# Fitting an antibody to an acidic site on a VapC toxin

An acidic protein surface poses a chemical problem: its carboxylates must find new partners as they give up water, while the hydrophobic side chains between them offer surface to bury. The site studied here, on a type II toxin-antitoxin system VapC family toxin from Cyanophyceae, mixed both kinds of residue. All structures and binding outcomes were computed, not measured.

Target: MNGSVYIETSIFGHLTARPTDNLIVAANIKITQDWWNEHSSSFTLYASEIVEDEAAKGDPIIAAQRLNLLQSLMLLELTEDAFELSQAFLTQSNLPLKASNDALHMALATVYNLDYLLTWNCKHMANAQIHGSSGIVMQIINLK

Starting antibody Fv: VH: QVQLVQSGGGVVQPGRSLKLSCLASGYDITTDPMNWVKQRPGRGLEWIGRIYPRTGSTHYNQDFKDRFTISRDKSKNTLYLQMNSLRPEDTAVYYCARRRLNALDDWGQGTLVTVSS VL: DIQMTQSPSTLSASVGDRVTITCKASENIDDDLSWYQQKPGKAPKLLIYGANYLQTGVPSRFSGSGSGTDFTLTISSLQPDDFATYYCGQDNYRGATFGQGTKVEVK

Co-folded model of the target and the binder:
């Protein structure tokens, strides 16, 4: 096994996305699908109760598809330590309240000592290496 | 068809304990989070807590965290609420409910608990 | 914790009336708002989830709207079966909270 990866909710969004003729979106969907099909089995994959909550939002038919994919992953419980760390992230980083779940994802991956965080949500979670603004790029964030 | 059938209520003296049961039929209780909700006479709904099916983790409203325990028996397809150190303000109807798509979509019929001296 | 505030507390109406109930959350809950109906001696029944999705078996005269902090339940033409108490609720990873209820009663 090549280590542990926290799969953030946006990954399931891309895995269940409908076909599109928007070339950038189609490429992002394909990148996500290729990683999932070709590399995911090499890692120990985790999600969380937070990911489950987020995956249940929106159109119920599409939500059911995301939740179905989530069934194969181990879910991390939201511990008191993870919640407290997430609040520290919000305070120290001056993140807006709407970023509360993003802080929870990062805190869960940190408290459980996971090796990587996989996300399309680069605004609040991506490392500082991303400076170009050509679009959202899928990121594997090394937490070690 | 999903059904939640509750039992285990009654009249008890303050300080005593009571265990409520919620039997599910039509689905496996280990597929969705299961919840307990309190409703005092003439009052609104108050969430007690839930148990997550895959992690087995329990989350509680702080008001109940130290006295109430949620558990389940997979072989009996039954959810439980253990209530300890009962007080007169615990007099209420208690509901079990299934959580699906971030809503409580199926509810048991309710169990009356009366705590009086 | 997220506080849910309903108004009005009590509403008198006649069959055929358009009924509107509002619910305000103390913080942004996106569309994670549900509406429940409860009749005396009965368990609550889910009407609407995700702010505006109608639960299976619920009549189309019920509708929900809103997002963020302000939400509305509408009954387009009140029927005799609709006299009940209505609750809004939110449900997330930290638990559920409910509004205090709105009793819809015969005028």
């Amino acid at each position: 096994m090549n280590g542990s990866v926290y799969i953030e909710t946006s990954i399931f969004g891309h895995l269940t996305a409908r076909p599109t003729d928007n070339l950038i979106v189609a490429a992002n969907i394909k990148i996500t699908q290729d990683w999932w099909n070709e590399h995911s089995s090499s890692f120990t994959l985790y999600a969380s109760e937070i990911v489950e909550d987020e995956a249940a939002k929106g159109d119920p038919i599409i939500a059911a598809q995301r939740l179905n994919l989530l069934q194969s992953l181990m879910l991390l419980e939201l511990t008191e330590d993870a919640f407290e760390l997430s609040q520290a992230f919000l305070t120290q980083s001056n993140l807006p309240l709407k970023a509360s779940n993003d802080a929870l994802h990062m805190a869960l991956a940190t408290v459980y000592n996971l090796d990587y965080l996989l996300t399309w949500n680069c605004k609040h979670m991506a490392n500082a290496q991303i400076h170009g603004s050509s679009g959202i790029v899928m990121q594997i964030i090394n937490l070690k | 068809q999903v059904q939640l059938v509750q039992s285990g209520g009654g009249v008890v003296q303050p300080g005593r304990s009571l265990k409520l049961s919620c039997l599910a039929s039509g689905y496996d209780i280990t597929t969705d989070p299961m919840n307990w909700v309190k409703q005092r006479p003439g009052r609104g709904l108050e969430w007690i807590g839930r148990i997550y099916p895959r992690t087995g983790s329990t989350h509680y409203n702080q008001d109940f965290k130290d006295r109430f325990t949620i558990s389940r028996d997979k072989s009996k397809n039954t959810l439980y609420l253990q209530m300890n150190s009962l007080r007169p303000e615990d007099t209420a109807v208690y509901y079990c409910a299934r959580r699906r798509l971030n809503a409580l979509d199926d509810w048991g019929q309710g169990t009356l608990v009366t705590v009086s001296s | 914790d997220i506080q849910m505030t309903q108004s009005p507390s009590t509403l008198s109406a006649s069959v055929g009336d358009r009924v509107t109930i509002t619910c305000k959350a103390s913080e942004n809950i996106d569309d994670d708002l549900s509406w429940y109906q409860q009749k005396p001696g009965k368990a609550p029944k889910l009407l609407i989830y995700g702010a505006n999705y109608l639960q299976t078996g619920v009549p189309s005269r019920f509708s929900g709207s809103g997002s963020g902090t302000d939400f509305t339940l509408t009954i387009s033409s009140l029927q005799p079966d609709d006299f009940a108490t209505y609750y809004c609720g939110q449900d997330n990873y930290r638990g559920a909270t409910f509004g205090q209820g709105t009793k819809v009663e015969v005028k």

Residues are numbered sequentially along each chain. Each step made several substitutions in the best design so far, the incumbent.

## CDR-L1, CDR-L2 and CDR-H2

Step 1 made light-chain D31Y + D32Y. D31 had grazed target K57 and G58, while D32 had packed against K57 and formed a salt bridge with it. Predicted affinity fell far below the incumbent's. No reliable pose emerged, though losing two negative charges beside a lysine was a plausible cause.

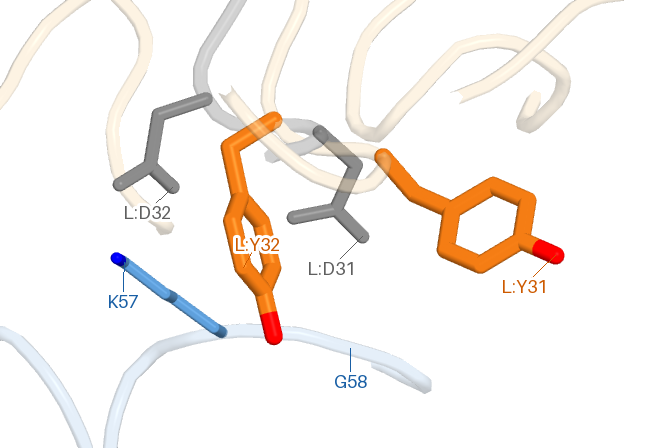
Light-chain D31Y + D32Y near target K57 and G58, with old side chains gray, new ones orange and target residues blue. Throughout, dashed lines are the polar contacts of just the one model drawn; the description keeps to bonds found in a majority of the models.

Step 2 combined heavy-chain Y52L + S57T + L101M with light-chain D30N. Y52 had rested on target E49, and S57 had hydrogen-bonded to E49 and touched E77. L101 had skimmed target A56, P60, A63 and L67, and D30 had paired with target K57. The model indicated a much weaker interface. Without a dependable pose, no substitution could be singled out.

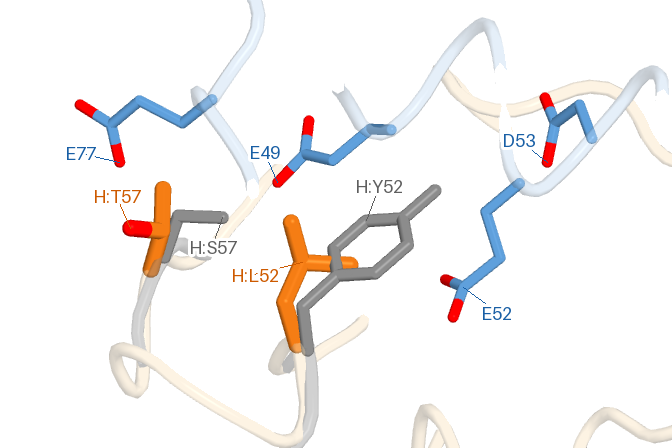
Heavy-chain Y52L + S57T, overlaid on the earlier pose, near target E49, E52, D53 and E77.

Step 3 paired heavy-chain Y52N, at the contact with target E49, with light-chain Y53L. Y53 had covered target G58, D59 and P60 and hydrogen-bonded to the D59 backbone. Grafting these onto the incumbent loosened its predicted grip. N52 bonded to target E49 and E52, but L53 reached only P60, so the lost ring and hydroxyl may have outweighed the gain.

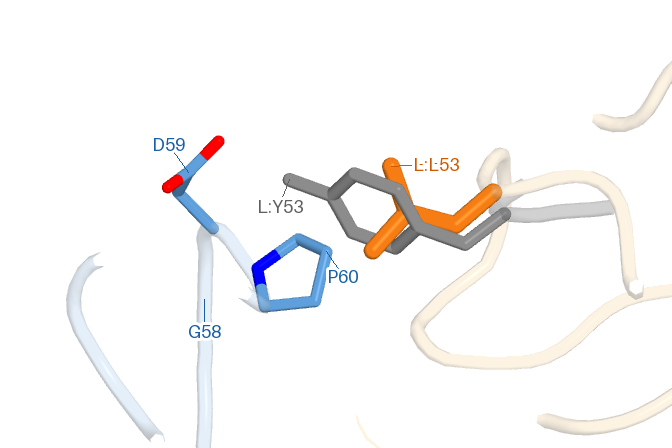
Light-chain Y53L beside target G58, D59 and P60.

Step 4 made light-chain D32Y + N92S, replacing a salt-bridge partner of target K57 and a residue that brushed target D53. The model expected binding to fall. Y32 still lay against K57, S92 remained marginal, and heavy-chain Y52 gained a hydrogen bond to target D53. The missing charge pair was the likeliest cost.

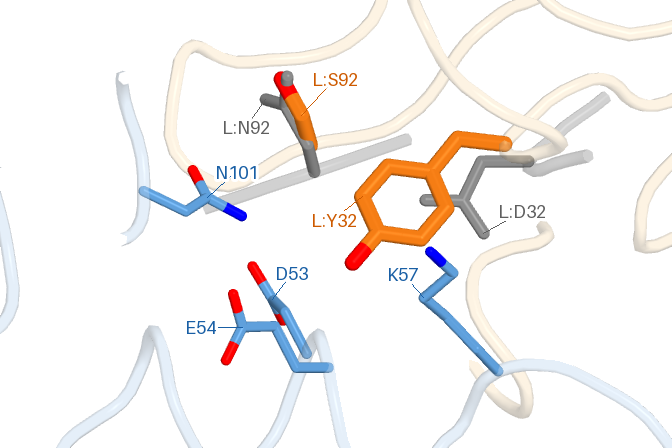
Light-chain D32Y + N92S near target D53, E54, K57 and N101.

## CDR-L3 and the target's acidic helix

Step 5 joined heavy-chain Y52R to light-chain Y93H. Y52 had lain against target E49, while Y93 had packed on target I50, L78 and L104 and bonded through its backbone to D53. The computed outcome was positive for binding, and this variant became the incumbent.

R52 formed a salt bridge with target E49 and touched E77, to which heavy-chain T55 and S57 now hydrogen-bonded. H93 gave up target L104 but added a side-chain hydrogen bond to D53. Both substitutions supplied partners for carboxylates, which probably explained the gain, though their shares could not be separated.

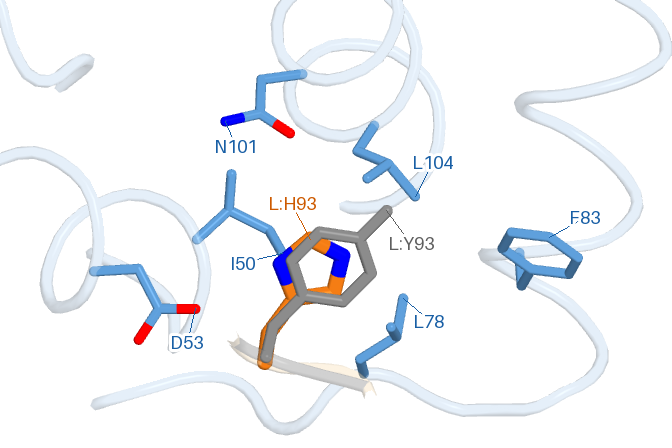
Light-chain Y93H among target I50, D53, L78, F83, N101 and L104.

Step 6 combined heavy-chain L101F with light-chain Y49D + H93L + R94I. L101, Y49 and R94 had touched target A56, P60 and F83, respectively, and H93 had bonded to target D53. Predicted affinity declined. F101 reached target P60 and A63, but D49 and I94 found no stable partner. L93 kept some packing without the bonds to D53, suggesting that hydrophobic bulk was a poor replacement for histidine.

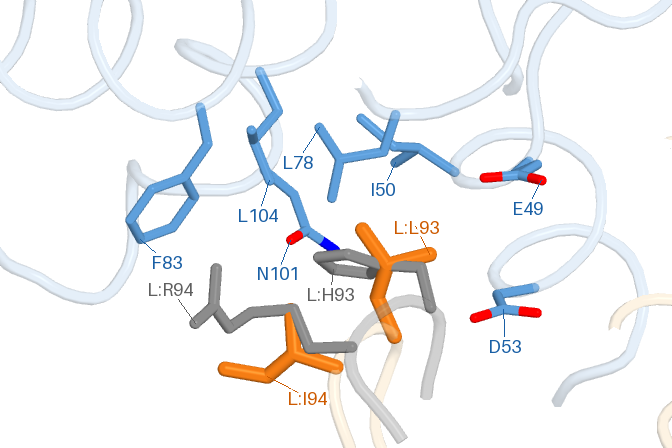
Light-chain H93L + R94I near target I50, D53, L78 and F83.

## CDR-H2 and its neighbouring loops

Step 7 paired heavy-chain S57I with light-chain A51D. S57 had hydrogen-bonded to target E77, whereas A51 had no lasting contact. The modelled interface weakened sharply, and no trustworthy pose was found. Isoleucine could not replace the serine's hydrogen bond, which offered one possible reason.

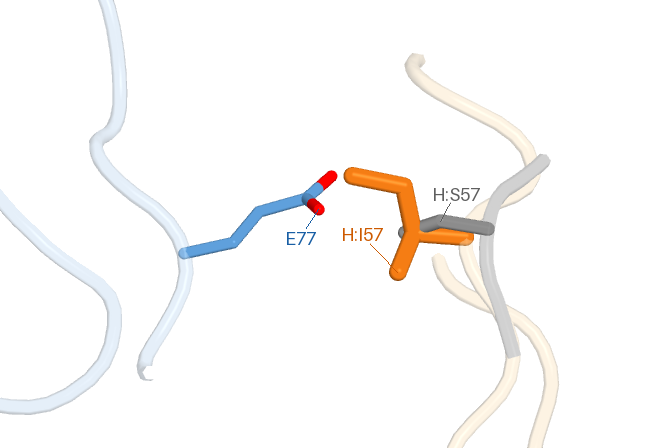
Heavy-chain S57I, overlaid on the earlier pose, beside target E77.

Step 8 made heavy-chain T55W + N102S. T55 had touched and hydrogen-bonded to target E77, and N102 had bonded to the backbone of target D53. The predicted grip became far looser. The model could not place the antibody with confidence, so crowding by the large indole remained a conjecture.

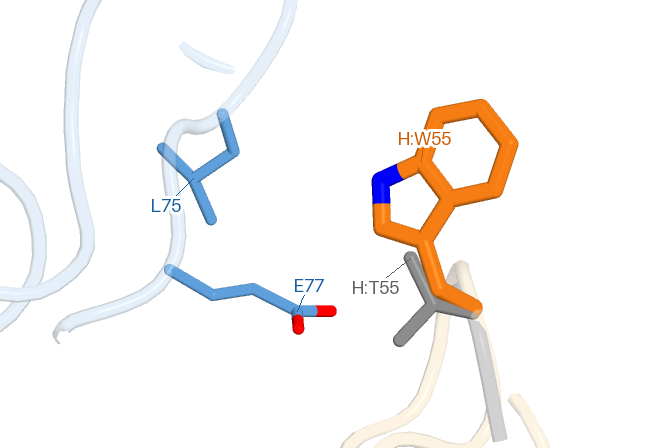
Heavy-chain T55W, overlaid on the earlier pose, near target L75 and E77.

Step 9 made heavy-chain R52H + S57Y, replacing the salt bridge to target E49 and a hydrogen bond to target E77. Binding was expected to fall steeply. H52 touched only target L75, while Y57 bonded to E49 and spread over E49, L75 and E77. Heavy-chain R54 lost its hold on target L73 and L75. A mostly neutral histidine probably could not stand in for arginine, and the tyrosine may have displaced its neighbours.

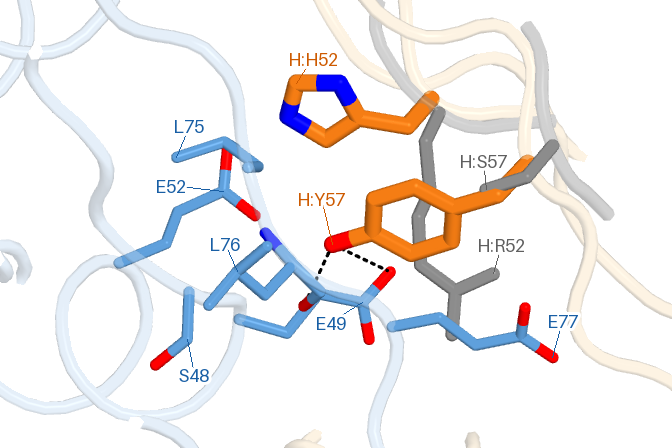
Heavy-chain R52H + S57Y, with the old binder overlaid on the new pose, near target E49, E52, L75 and E77.

## The light-chain rim and CDR-H3

Step 10 made light-chain I29G + Y53Q. I29 had no persistent target contact, while Y53 had covered target G58 through P60 and bonded to the D59 backbone. The computed outcome was negative for binding. Neither new residue engaged the target, and the pose shifted. As with leucine earlier, losing the tyrosine's broad contact may have mattered, although glycine could also have loosened CDR-L1.

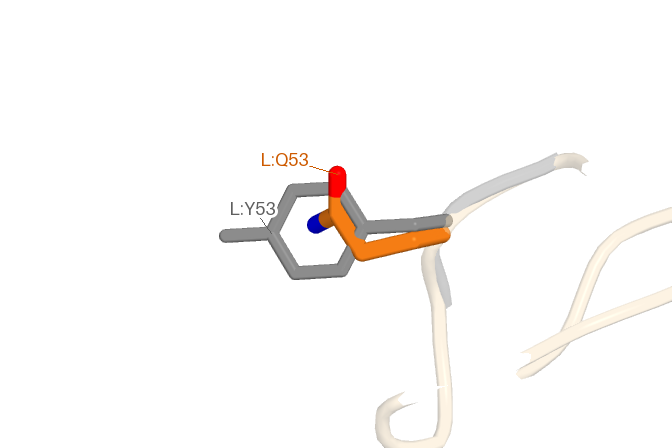
Light-chain Y53Q, with the old binder overlaid on the new pose and no target residue close enough to draw.

Step 11 combined heavy-chain L101A with light-chain A51D + R94Y + G95Y. L101 had packed on target A56 and R94 on target F83, while A51 and G95 had no regular contacts. Predicted affinity improved, and all four substitutions entered the new incumbent.

Y94 lay across target L78, E80 and F83, and Y95 joined it on F83. A101 only grazed target K57, and D51 made no steady contact. The pose moved: heavy-chain R52 gained a salt bridge to target D53, and heavy-chain T55 and S57 switched their hydrogen bonds from target E77 to E49. Aromatic cover for F83 was a plausible source of the gain. A51D had also appeared in step 7, so it was not prohibitive in every setting.

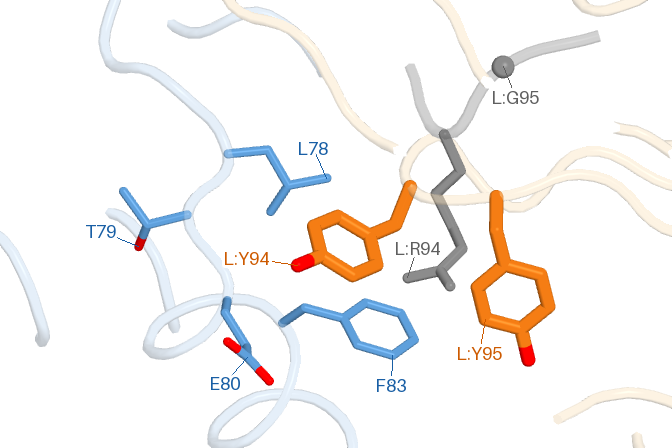
Light-chain R94Y + G95Y near target L78, T79, E80 and F83.

## The contacts around target E49, D53 and F83

Step 12 paired heavy-chain T55R with light-chain H93K. T55 had hydrogen-bonded to target E49, while H93 had bonded to target D53 and N101 and packed on I50 and L104. The model indicated a far weaker interface. R55 merely touched target E77, and K93 kept its packing and the N101 bond but lost the D53 bond. Heavy-chain R52 also lost its bridge to target D53, and heavy-chain R54 its bonds to the target backbone. Extra positive charge apparently could not compensate for disturbed geometry.

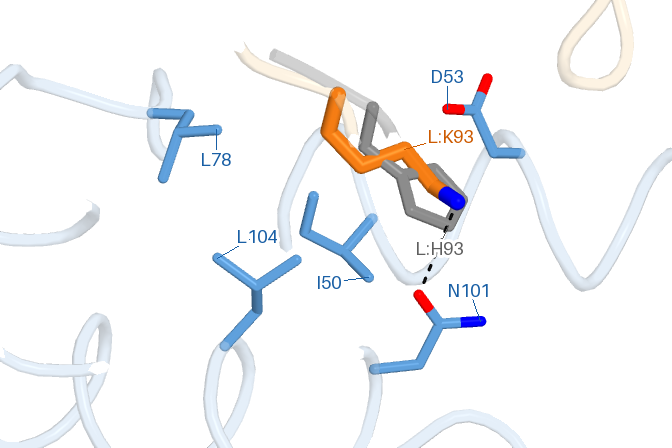
Light-chain H93K among target I50, D53, L78, N101 and L104.

Step 13 joined heavy-chain S57T to light-chain Y95Q. S57 had bonded to target E49 and touched E77, and Y95 had rested on target F83. The predicted grip loosened. T57 preserved the E49 bond but not the E77 contact, while Q95 left F83, as did light-chain N92. Reduced cover of that ring seemed the likelier cost.

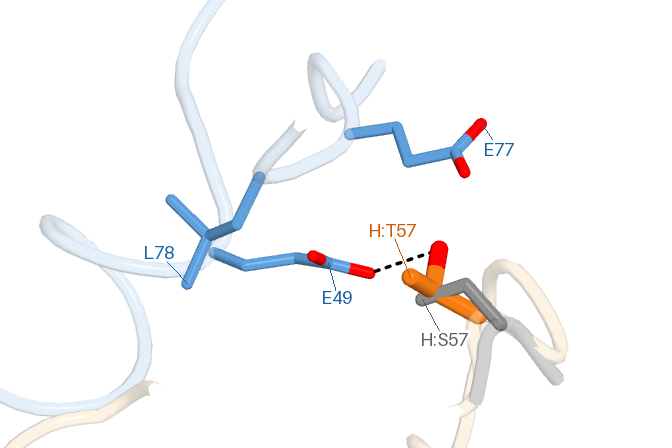
Heavy-chain S57T near target E49, E77 and L78.

Step 14 made heavy-chain R52G + N102Y. R52 had bridged target E49 and D53, and N102 had leaned on target K57. The model expected binding to drop. Y102 packed on target D53, E54 and K57 and bonded to E54 and N101, but G52 contributed no steady contact. The new tyrosine probably could not repay the loss of the arginine's two salt bridges.

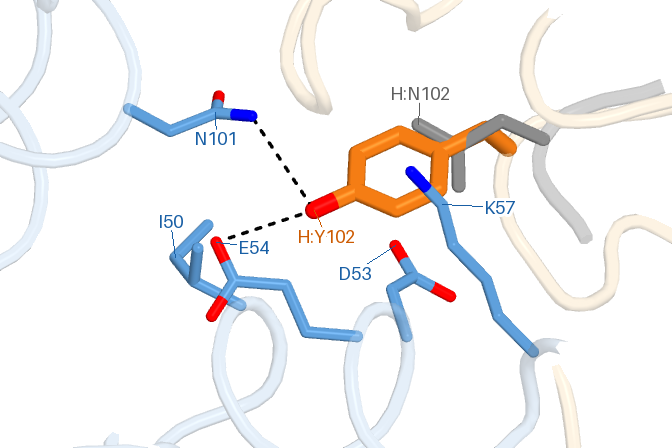
Heavy-chain N102Y among target I50, D53, E54, K57 and N101.

Step 15 made light-chain Y94F + Y95S. Y94 had covered target L78, E80 and F83, and Y95 had shared F83. The computed effect on binding was unfavorable. F94 retained L78 and F83 but not E80, while S95 lost contact. Together with step 13, this suggested that position 95 benefited from a ring, though neither step isolated it.

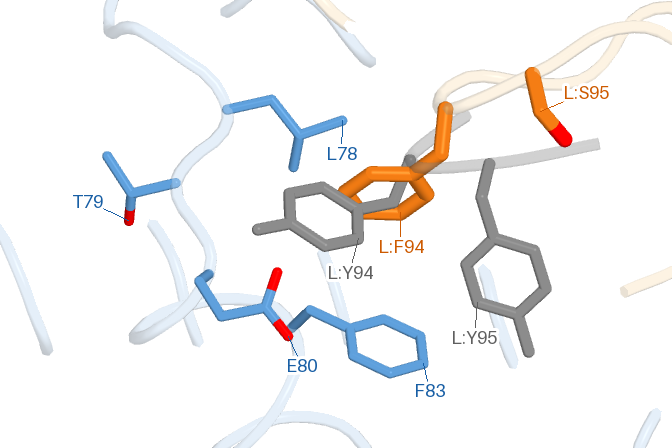
Light-chain Y94F + Y95S near target L78, T79, E80 and F83.

Step 16 combined heavy-chain R54V + H59W + N102E with light-chain D30E. R54 had bonded to the backbone of target L70 and L73, and H59 to that of target L78. N102 and D30 had touched target K57 and A99, respectively. Predicted affinity declined.

The pose shifted, with V54 bonding through its backbone to target E77 and W59 packing on target L78 and T79. E30 bonded to the backbone of target A99 and S100. E102 paired with target K57 but sat close to the like-charged D53. That repulsion and the lost backbone bonds of R54 and H59 may have outweighed the additions.

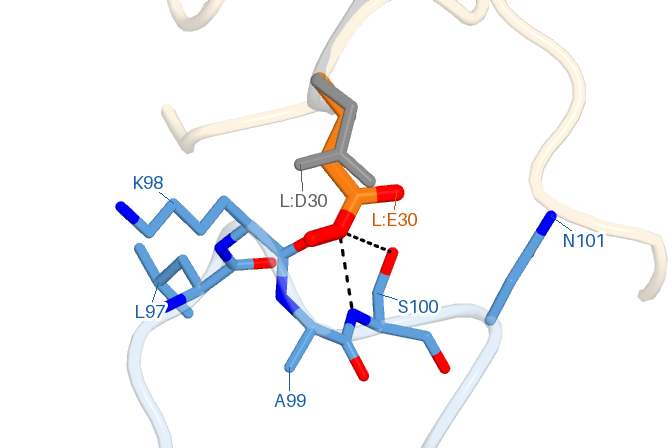
Light-chain D30E near target K98, A99, S100 and N101.

## The whole interface

The best design came from step 11 and carried heavy-chain Y52R + L101A and light-chain A51D + Y93H + R94Y + G95Y. It was predicted to bind far better than the starting antibody, with moderate confidence in the modelled interface.

Final design: VH: QVQLVQSGGGVVQPGRSLKLSCLASGYDITTDPMNWVKQRPGRGLEWIGRIRPRTGSTHYNQDFKDRFTISRDKSKNTLYLQMNSLRPEDTAVYYCARRRANALDDWGQGTLVTVSS VL: DIQMTQSPSTLSASVGDRVTITCKASENIDDDLSWYQQKPGKAPKLLIYGDNYLQTGVPSRFSGSGSGTDFTLTISSLQPDDFATYYCGQDNHYYATFGQGTKVEVK

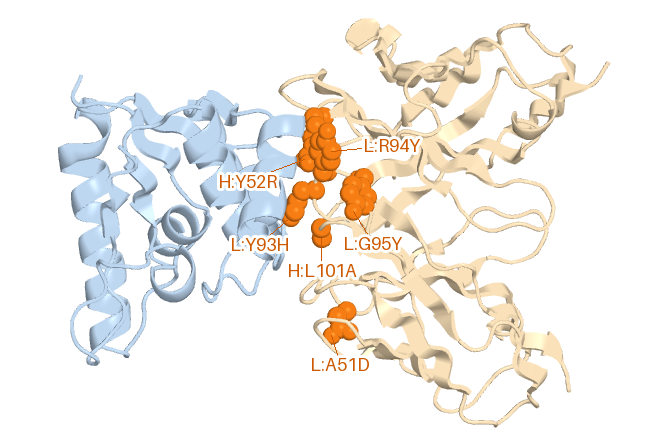
The whole final complex, with the target pale blue, the binder pale orange and side chains that differ from the start as orange spheres.

Although no substitution was tested alone, the predictions favored well-placed partners for target E49 and D53: arginine at heavy-chain 52, small hydroxyl side chains at heavy-chain 55 and 57, and histidine at light-chain 93. Heavy-chain R99, never varied, also paired with target D53, while heavy-chain R54 and H59 held the target backbone. On the light chain, the predictions favored tyrosines at 94 and 95 over target F83, aspartate at 32 opposite target K57, and retaining tyrosine at 53.

They argued against bulky residues at heavy-chain 55 and 57, an acid close to target D53, and adding positive charge at the expense of existing hydrogen bonds.